Biochemist: What surface does this 86-residue minibinder have to cover?

Structural biologist: A stretch of strands, helices and loops on a condensation domain-containing protein from Streptococcus. Every structure and binding change we discuss is computed, with nothing measured at the bench.

Biochemist: The target sequence is: MEHYNLTNAQKRIIYTEEIYCEPRISNEGGFYKISTPFNLYKLLDAVVAVLNSSKIFRTTFLLKNDEIIQKYRDCKFDHSIVNIFFDKNEFENYKRVCLNSKFDIYNDFLFKFGVYQNEDGGQLFVMFHHSIVDAYSIGLIAGAIFDIYNGHEFNIGTEYIEYLQEEQRYFESKKLFLFKWITILQNG

The starting binder is: MYVLLRIVQPAPDDSDDRPDRTGPATVIVQRSGEVPDPDDPEGGESRSVPGLPYEDADLIRRLYMESVPPDERYNLVLQREVRLAA

The predicted pose of the binder on its target:
């Protein structure tokens, strides 16, 4: 049974969550409105394929010698990990409850998935604990799901590494210009 | 005080069937004295920056969030439209 130290980013996220006792602080979600009719089970297959493609989605935390460490559960996901909705109000309530609930990082998986379907389309809801994703990687995960749905092959691990490298260069090159927009958003 | 951060992006062209990093995107910051409802974004004072490439919008959102005290943050929500084949 292999255990791993937390990254510095994970330490910051988890210890901040413990200090502030705010259940929503580490929840990051994505709403993907599907504007066309779609094959539900094909979408579920795509979601499960992405979740089974990387050990990061099997991450769990534990206390050892008063330190928080991480490991990967030995499991495989199937369609039951995705919550399915045909009633819009039930789906909206599910999203609200998920976004306002604290992950139990020691006992629960660090994600939630919901799919809503009607005659004209629907919505894919994803949510992750910040310790295993950031907002940029949520977009990559959703993109992988949609690529697989459409019959394209995608390796989330390789694309994630390329994303991290590209983000660092992009961030440093744009830093000064972006701060002016921050001031506008802060001050109005 | 609660801060809700959103990026809103319209559906891509018919030739682009996935969420990606291209624009245009709008960053929206909503401040409220009450816990915000992500499904009712009108419940407070809001500011926005429209017409950004997605990657710029996302970096602005990240930088803004780093400036907000953790106990004032509310959930980060990304909103996009997608098209799927039947």
């Amino acid at each position: 049974m292999e255990h791993y130290n937390l990254t510095n980013a994970q330490k910051r996220i988890i210890y901040t969550e413990e200090i502030y006792c705010e259940p929503r602080i580490s929840n990051e979600g994505g709403f993907y409105k599907i504007s066309t009719p779609f094959n539900l089970y094909k979408l579920l297959d795509a979601v499960v394929a992405v979740l089974n493609s990387s050990k990061i989605f099997r991450t769990t935390f534990l206390l050892k010698n008063d330190e928080i460490i991480q490991k990967y559960r030995d499991c495989k996901f199937d369609h039951s990990i995705v919550n399915i909705f045909f009633d819009k109000n039930e789906f909206e309530n599910y999203k609200r409850v998920c976004l306002n609930s604290k992950f139990d990082i020691y006992n629960d998986f660090l994600f939630k998935f919901g799919v809503y379907q009607n005659e004209d389309g629907g919505q894919l809801f994803v949510m992750f604990h910040h310790s295993i994703v950031d907002a940029y990687s949520i977009g990559l995960i959703a993109g992988a799901i949609f690529d697989i749905y459409n019959g394209h092959e995608f390796n989330i691990g390789t694309e994630y590494i390329e994303y991290l490298q590209e983000e660092q260069r992009y961030f440093e090159s744009k830093k000064l210009f972006l701060f002016k927009w921050i001031t506008i958003l802060q001050n109005g | 005080m609660y801060v809700l951060l959103r990026i809103v992006q319209p559906a891509p062209d018919d030739s682009d069937d996935r969420p990606d990093r291209t624009g245009p995107a709008t960053v929206i910051v909503q401040r409220s004295g009450e816990v915000p409802d992500p499904d009712d974004p009108e419940g407070g004072e809001s500011r926005s920056v429209p017409g950004l490439p997605y990657e710029d919008a996302d970096l602005i959102r990240r930088l803004y969030m780093e400036s907000v005290p953790p106990d004032e943050r509310y959930n980060l929500v990304l909103q996009r439209e997608v098209r799927l084949a039947a």

Each step alters the template, meaning the best design so far. After D17->A, D58->P and I60->S, does the binder hold the target more or less avidly?

Structural biologist: Apparently neither; predicted binding looks unchanged, so the start remains the template. The start has no reliable placement on the target, leaving no old contacts to compare. In the variant, loop residue A17 rests on target F146. In the binder's helix, P58 meets target A135, while S60 only grazes the surface.

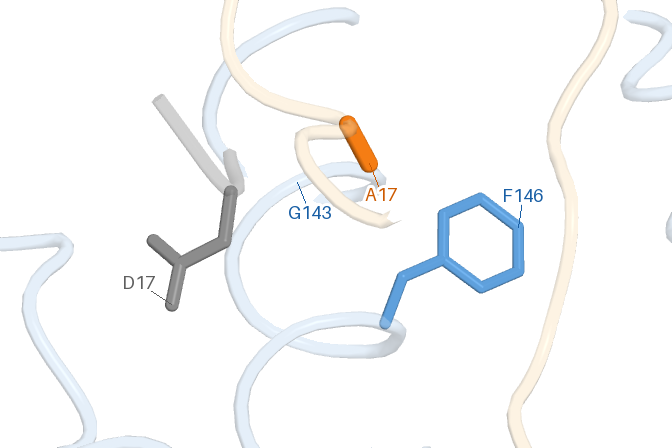
D17->A with the old binder laid onto the new pose, showing the old side chain in gray, the new in orange, and target G143 and F146 in blue. Each close-up shows one of several predicted models, with close polar atoms joined by dashes; some don't hold up in repeat predictions, and the text doesn't count them.

Biochemist: Describe the consequence of Y64->K, L84->M and A86->S.

Structural biologist: Decline, as predicted. These substitutions in the helix and terminal loop leave the placement uncertain, so contacts cannot explain it.

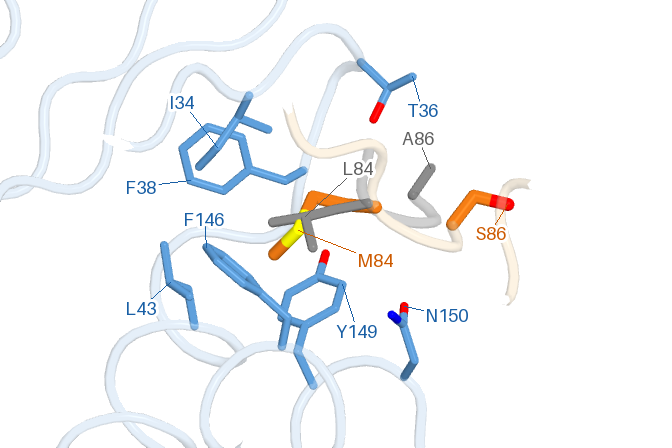
L84->M and A86->S, with target residues including I34, F38, F146 and Y149.

Biochemist: How does R18->N with R47->M and V82->L stack up against the template?

Structural biologist: Behind it in predicted binding. Position 18 is in a loop and the others are in strands, but again there is no dependable complex to interpret.

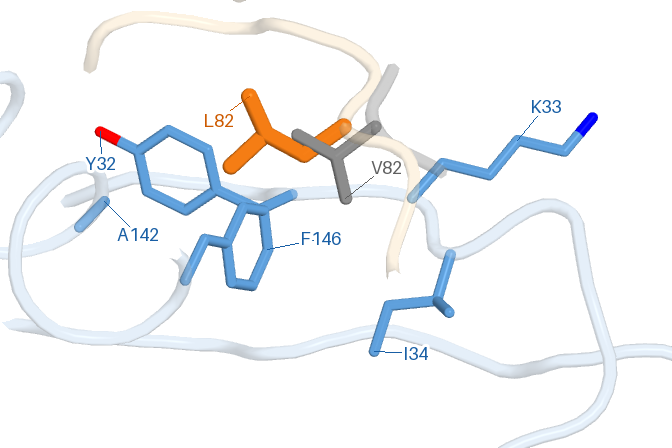
V82->L, with target Y32, K33, I34, A142 and F146.

Biochemist: If the template acquires Y74->H, which way does binding move?

Structural biologist: Probably nowhere; the prediction stays flat and we keep the start. H74, in the binder's fourth strand, lies against target E22 and hydrogen-bonds to target R24, with no evident benefit.

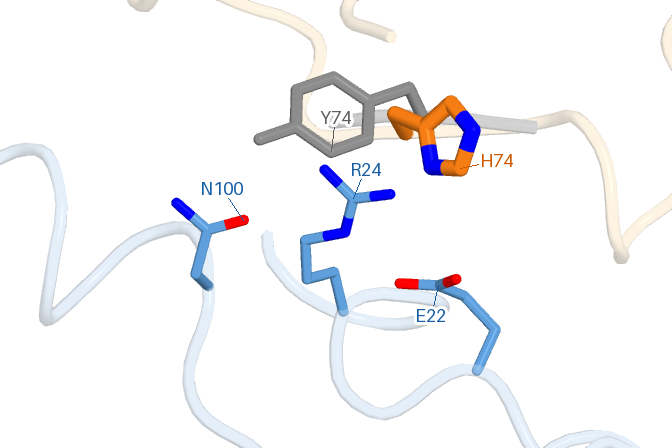
Y74->H, with target E22, R24 and N100.

Biochemist: Do L52->I, E81->Q and V82->K sacrifice binding strength?

Structural biologist: Yes, predicted strength drops. All three are strand positions, and without a settled placement I cannot say why.

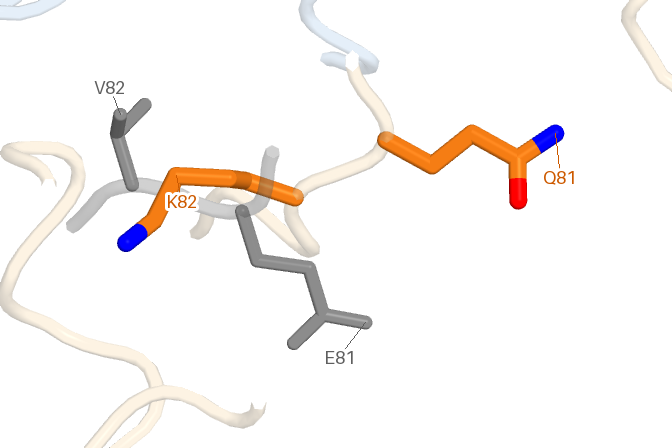
V82->K and E81->Q, with the old binder laid onto the new pose and no target residue near enough to draw.

Biochemist: Would D58->M make the binder better?

Structural biologist: Probably, yes; predicted binding improves, and this becomes the template. The previously unplaced binder now sets helix residue M58 against target A135 and Y136. I infer that this largely nonpolar patch suits methionine better than a carboxylate, which is costly to strip of water.

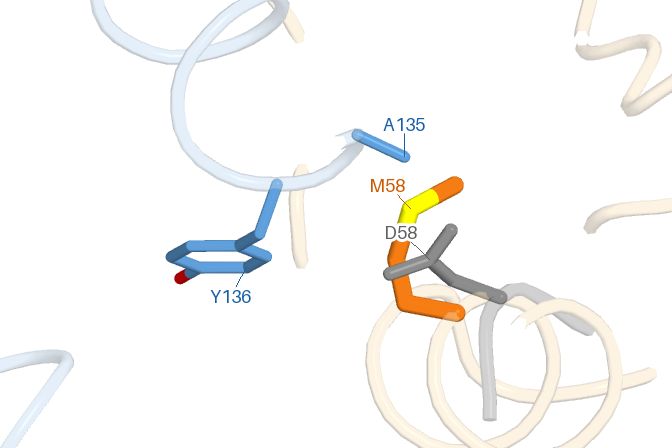
D58->M, with target A135 and Y136.

Biochemist: After M65->R, R73->K and L76->F, does it bind more or less avidly?

Structural biologist: Far more avidly, the prediction suggests, and all three carry forward. In the fourth strand, F76 keeps leucine's backbone hydrogen bond to target G29 and contact with A135, adding a backbone bond to target N27 and packing against E28 and I138. Loop residue K73 lies on target I25, whereas arginine only brushes target R24. Helix position 65 goes from no stable contact to skimming target S26 and H130. Firmer pairing between binder and target strands may explain the gain, but no substitution is isolated.

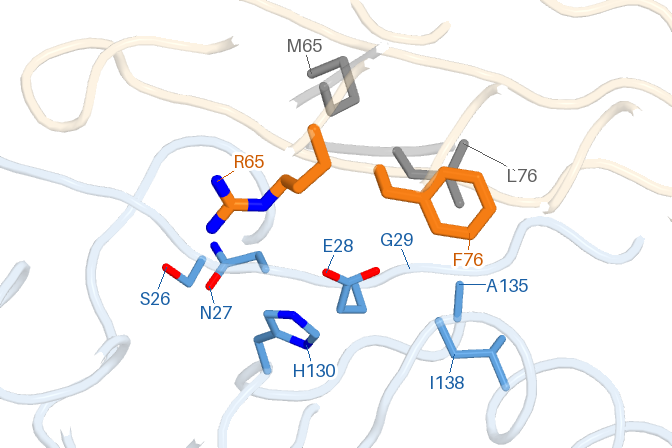
L76->F and M65->R, with target residues including N27, G29, H130, A135 and I138.

Biochemist: Give me a verdict on Y74->H on this template.

Structural biologist: Decline, and a large one in the prediction. Tyrosine lightly touches target I25, S26 and N27; histidine sits on target R24 instead, and binder R18 loses its salt bridge to target E159. A substitution that is neutral in the start may become costly once there is a defined arrangement to disturb.

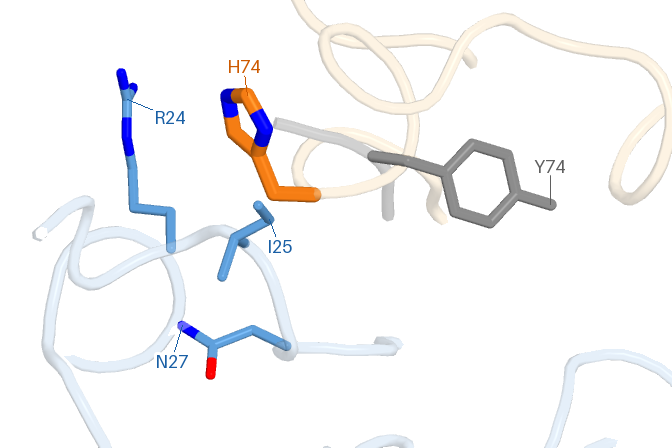
Y74->H, with target R24, I25 and N27.

Biochemist: Where does Y2->D with D17->A and L59->V stand against the template?

Structural biologist: Far ahead in predicted binding, making it the new template. Loop position 2 gives up a faint contact with target N100. Position 17, previously unengaged, now meets target Y32 and F146, while binder R18 and P19 settle onto target G143 and G139. In the helix, V59 retains target Y170, F171 and L178 and trades E167 for K174. Removing a charge may let the loop around A17 approach the aromatic rings, though the gain belongs to the set.

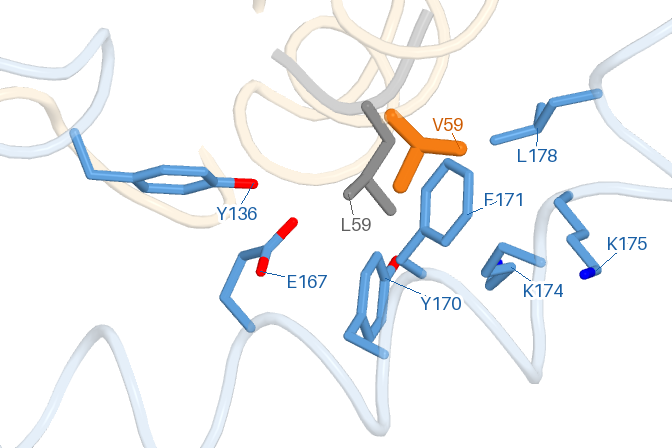
L59->V, with target residues including E167, Y170, F171, K174 and L178.

Biochemist: Suppose the template takes on K73->M. Where does binding go?

Structural biologist: Steeply downward in the prediction, so lysine stays. Methionine leaves target I25 and scarcely reaches R24, and binder N75 and F76 lose their hydrogen bonds to target N27. Lysine seems to help seat the beginning of the strand, even without a salt bridge.

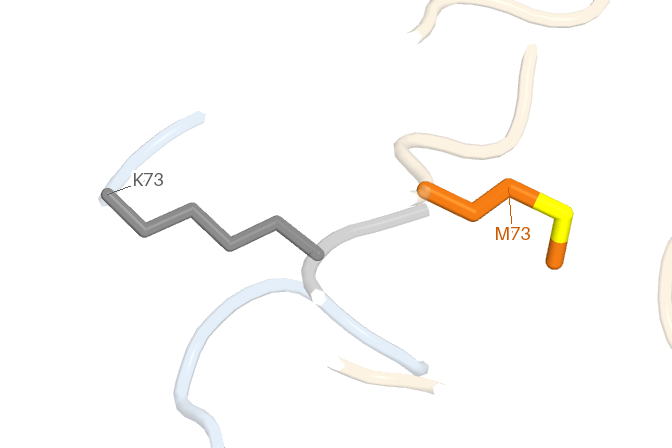
K73->M, with the old binder laid onto the new pose and no target residue near enough to draw.

Biochemist: Do E45->D, N75->A and Q79->H cost binding strength?

Structural biologist: Yes, computed strength falls, and the template stands. Strand residue N75 hydrogen-bonds to target N27 and the backbone of L99, whereas alanine merely grazes them. Loop position 45 has no lasting contact either way, and strand position 79 stays on target F31. The missing amide is a plausible cause, though it is not tested alone.

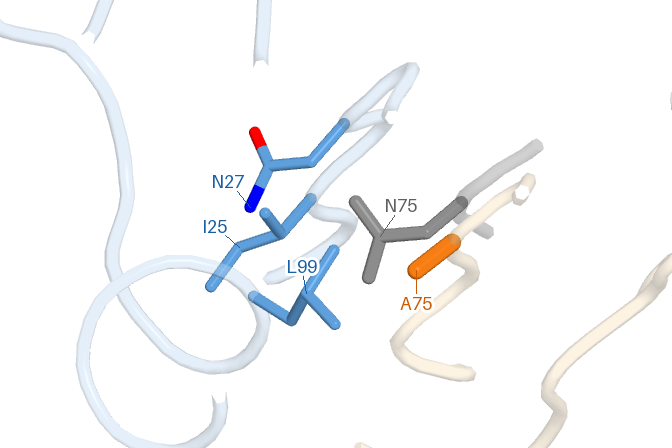
N75->A, with target I25, N27 and L99.

Biochemist: Would D37->E, V59->N and A85->L improve the binder?

Structural biologist: Probably not; predicted binding looks far worse. Loop position 37 loses its salt bridge to target K88. N59 keeps target F171 and L178 but loses Y170 and K174, and a polar amide may suit that greasy surface poorly. Near the binder's end, L85 keeps a backbone bond to target Y149 and adds contact with N150.

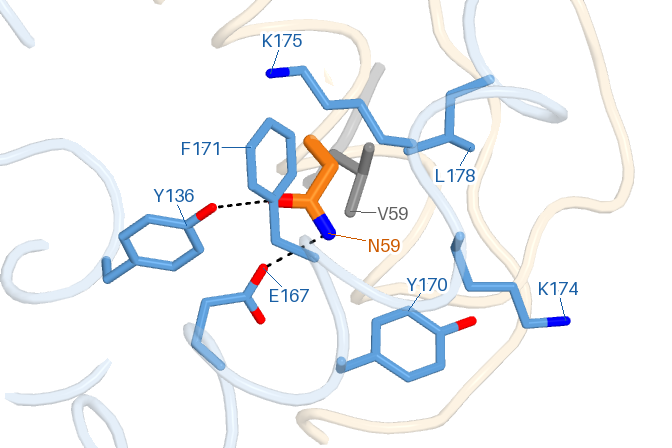
V59->N, with target residues including Y170, F171, K174 and L178.

Biochemist: With D37->K, D39->S and V77->I, is binding more or less avid?

Structural biologist: Apparently neither; the prediction is about level, so the template stays. The binder's loop gives up its salt bridges to target K33 and K88, while strand residue I77 keeps target G29, G30 and F31 and also reaches L99. Either the extra packing offsets the loss, or those bridges contribute little.

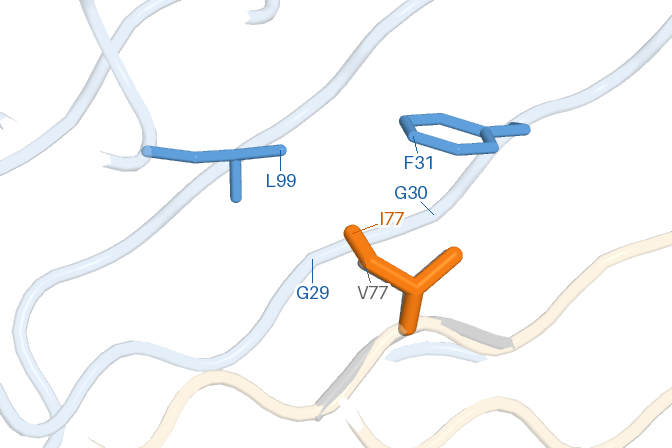
V77->I, with target G29, G30, F31 and L99.

Biochemist: Sum up P38->E, D56->K and R62->E.

Structural biologist: Decline, predicted to be severe. In the template's helix, D56 pairs with target K174 and hydrogen-bonds to Y170, while binder R62 pairs with target E167 and hydrogen-bonds to Q168. The variant loses all these bonds, although loop residue E38 exchanges proline's packing for salt bridges to target K33 and K88. The reversed helix charges probably mismatch the target.

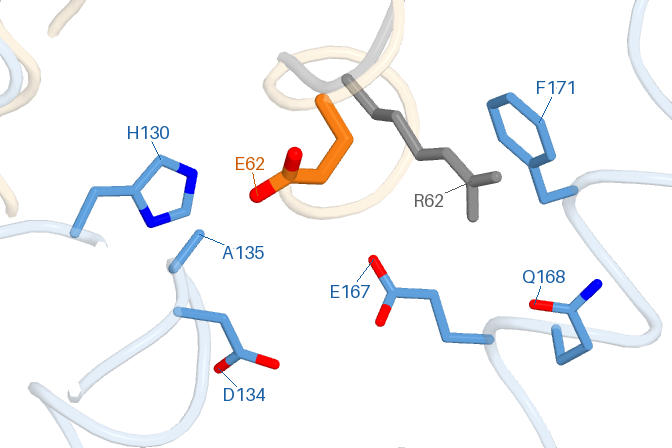
R62->E, with target residues including H130, E167, Q168 and F171.

Biochemist: How does K73->W with Y74->R and L78->Y compare with the template?

Structural biologist: Behind it, by prediction. W73 loses the packing on target I25, and R74 loses the backbone bond to that same residue. Along the strand, Y78 keeps its backbone bonds but shifts from target I138 to Y32. The beginning of the strand again appears loosened.

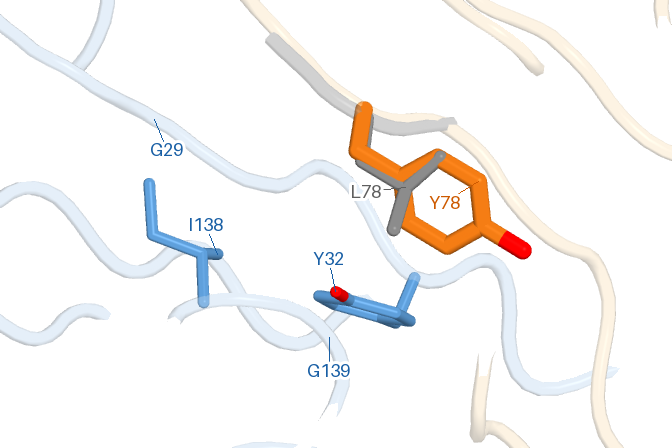
L78->Y, with target G29, Y32, I138 and G139.

Biochemist: If the template acquires R21->Y, M58->V and F76->H, which direction does binding take?

Structural biologist: Far downward, the prediction says. Loop position 21 loses target Y163, while V58 still touches target A135 and Y136. H76 turns to target I25, giving up E28, A135 and the backbone bond to N27. The smaller, more polar ring may anchor the strand less well, though the other substitutions could share the blame.

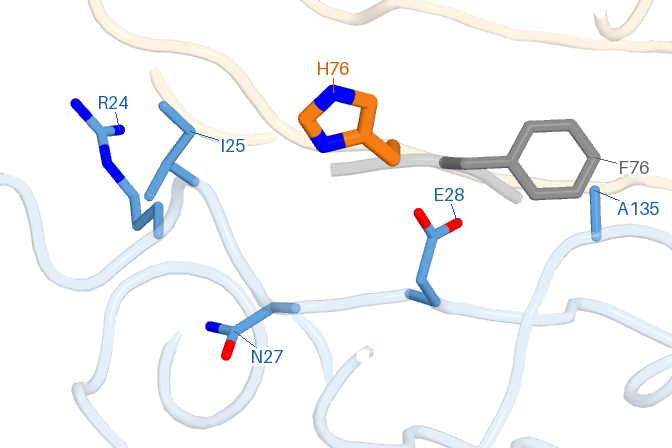
F76->H, with target R24, I25, N27, E28 and A135.

Biochemist: Do R21->F, L52->N and K73->A sacrifice strength?

Structural biologist: Yes, a great deal of predicted strength. In the template, these positions respectively contact target Y163, brush W181 and lie on I25. The variant cannot be placed reliably, so there are no new contacts to explain the loss.

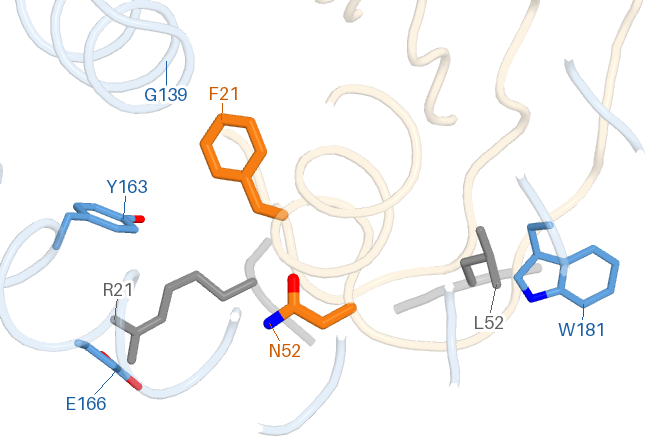
R21->F and L52->N laid onto the earlier design's pose, with target G139, Y163, E166 and W181.

Biochemist: Which design comes out best overall?

Structural biologist: The one carrying Y2->D, D17->A, D58->M, L59->V, M65->R, R73->K and L76->F. It is predicted to bind far better than the start, with a confidently modelled interface.

Its sequence is: MDVLLRIVQPAPDDSDARPDRTGPATVIVQRSGEVPDPDDPEGGESRSVPGLPYEDAMVIRRLYRESVPPDEKYNFVLQREVRLAA

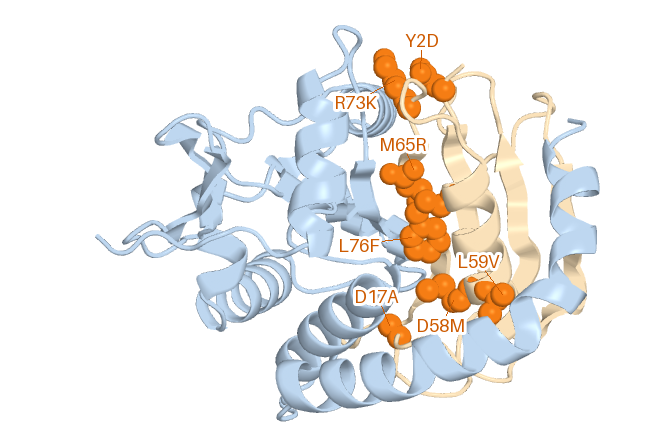
The whole final complex, with the target pale blue, the binder pale orange and side chains that differ from the start as orange spheres.

Biochemist: So what does this target want from a binder?

Structural biologist: The predictions favor a strand, binder positions 74 to 82, whose backbone pairs along target I25 to S35. At its entrance they prefer K73 and Y74, each supported by a single substitution. The best design continues with a hydrogen-bonding amide at 75, an aromatic ring at 76, and nonpolar side chains at 77, 78, 82 and 84.

They also favor a helix combining nonpolar packing with matched charges. Binder M58 on target A135 and Y136 has the most direct support. Grouped substitutions point to valine at 59 against target Y170, F171 and L178, an acid at 56 facing target K174, and a base at 62 facing target E167. Outside the helix, a small nonpolar residue at 17 appears to suit target Y32 and F146.

The predictions argue against methionine at binder position 73 and histidine at 74 in the seated strand. Less directly, they discourage removing the amide at 75, polar replacements at 59 or 76, and reversing the helix charges. The salt bridges from binder D37 and D39 look more negotiable, at least alongside isoleucine at 77.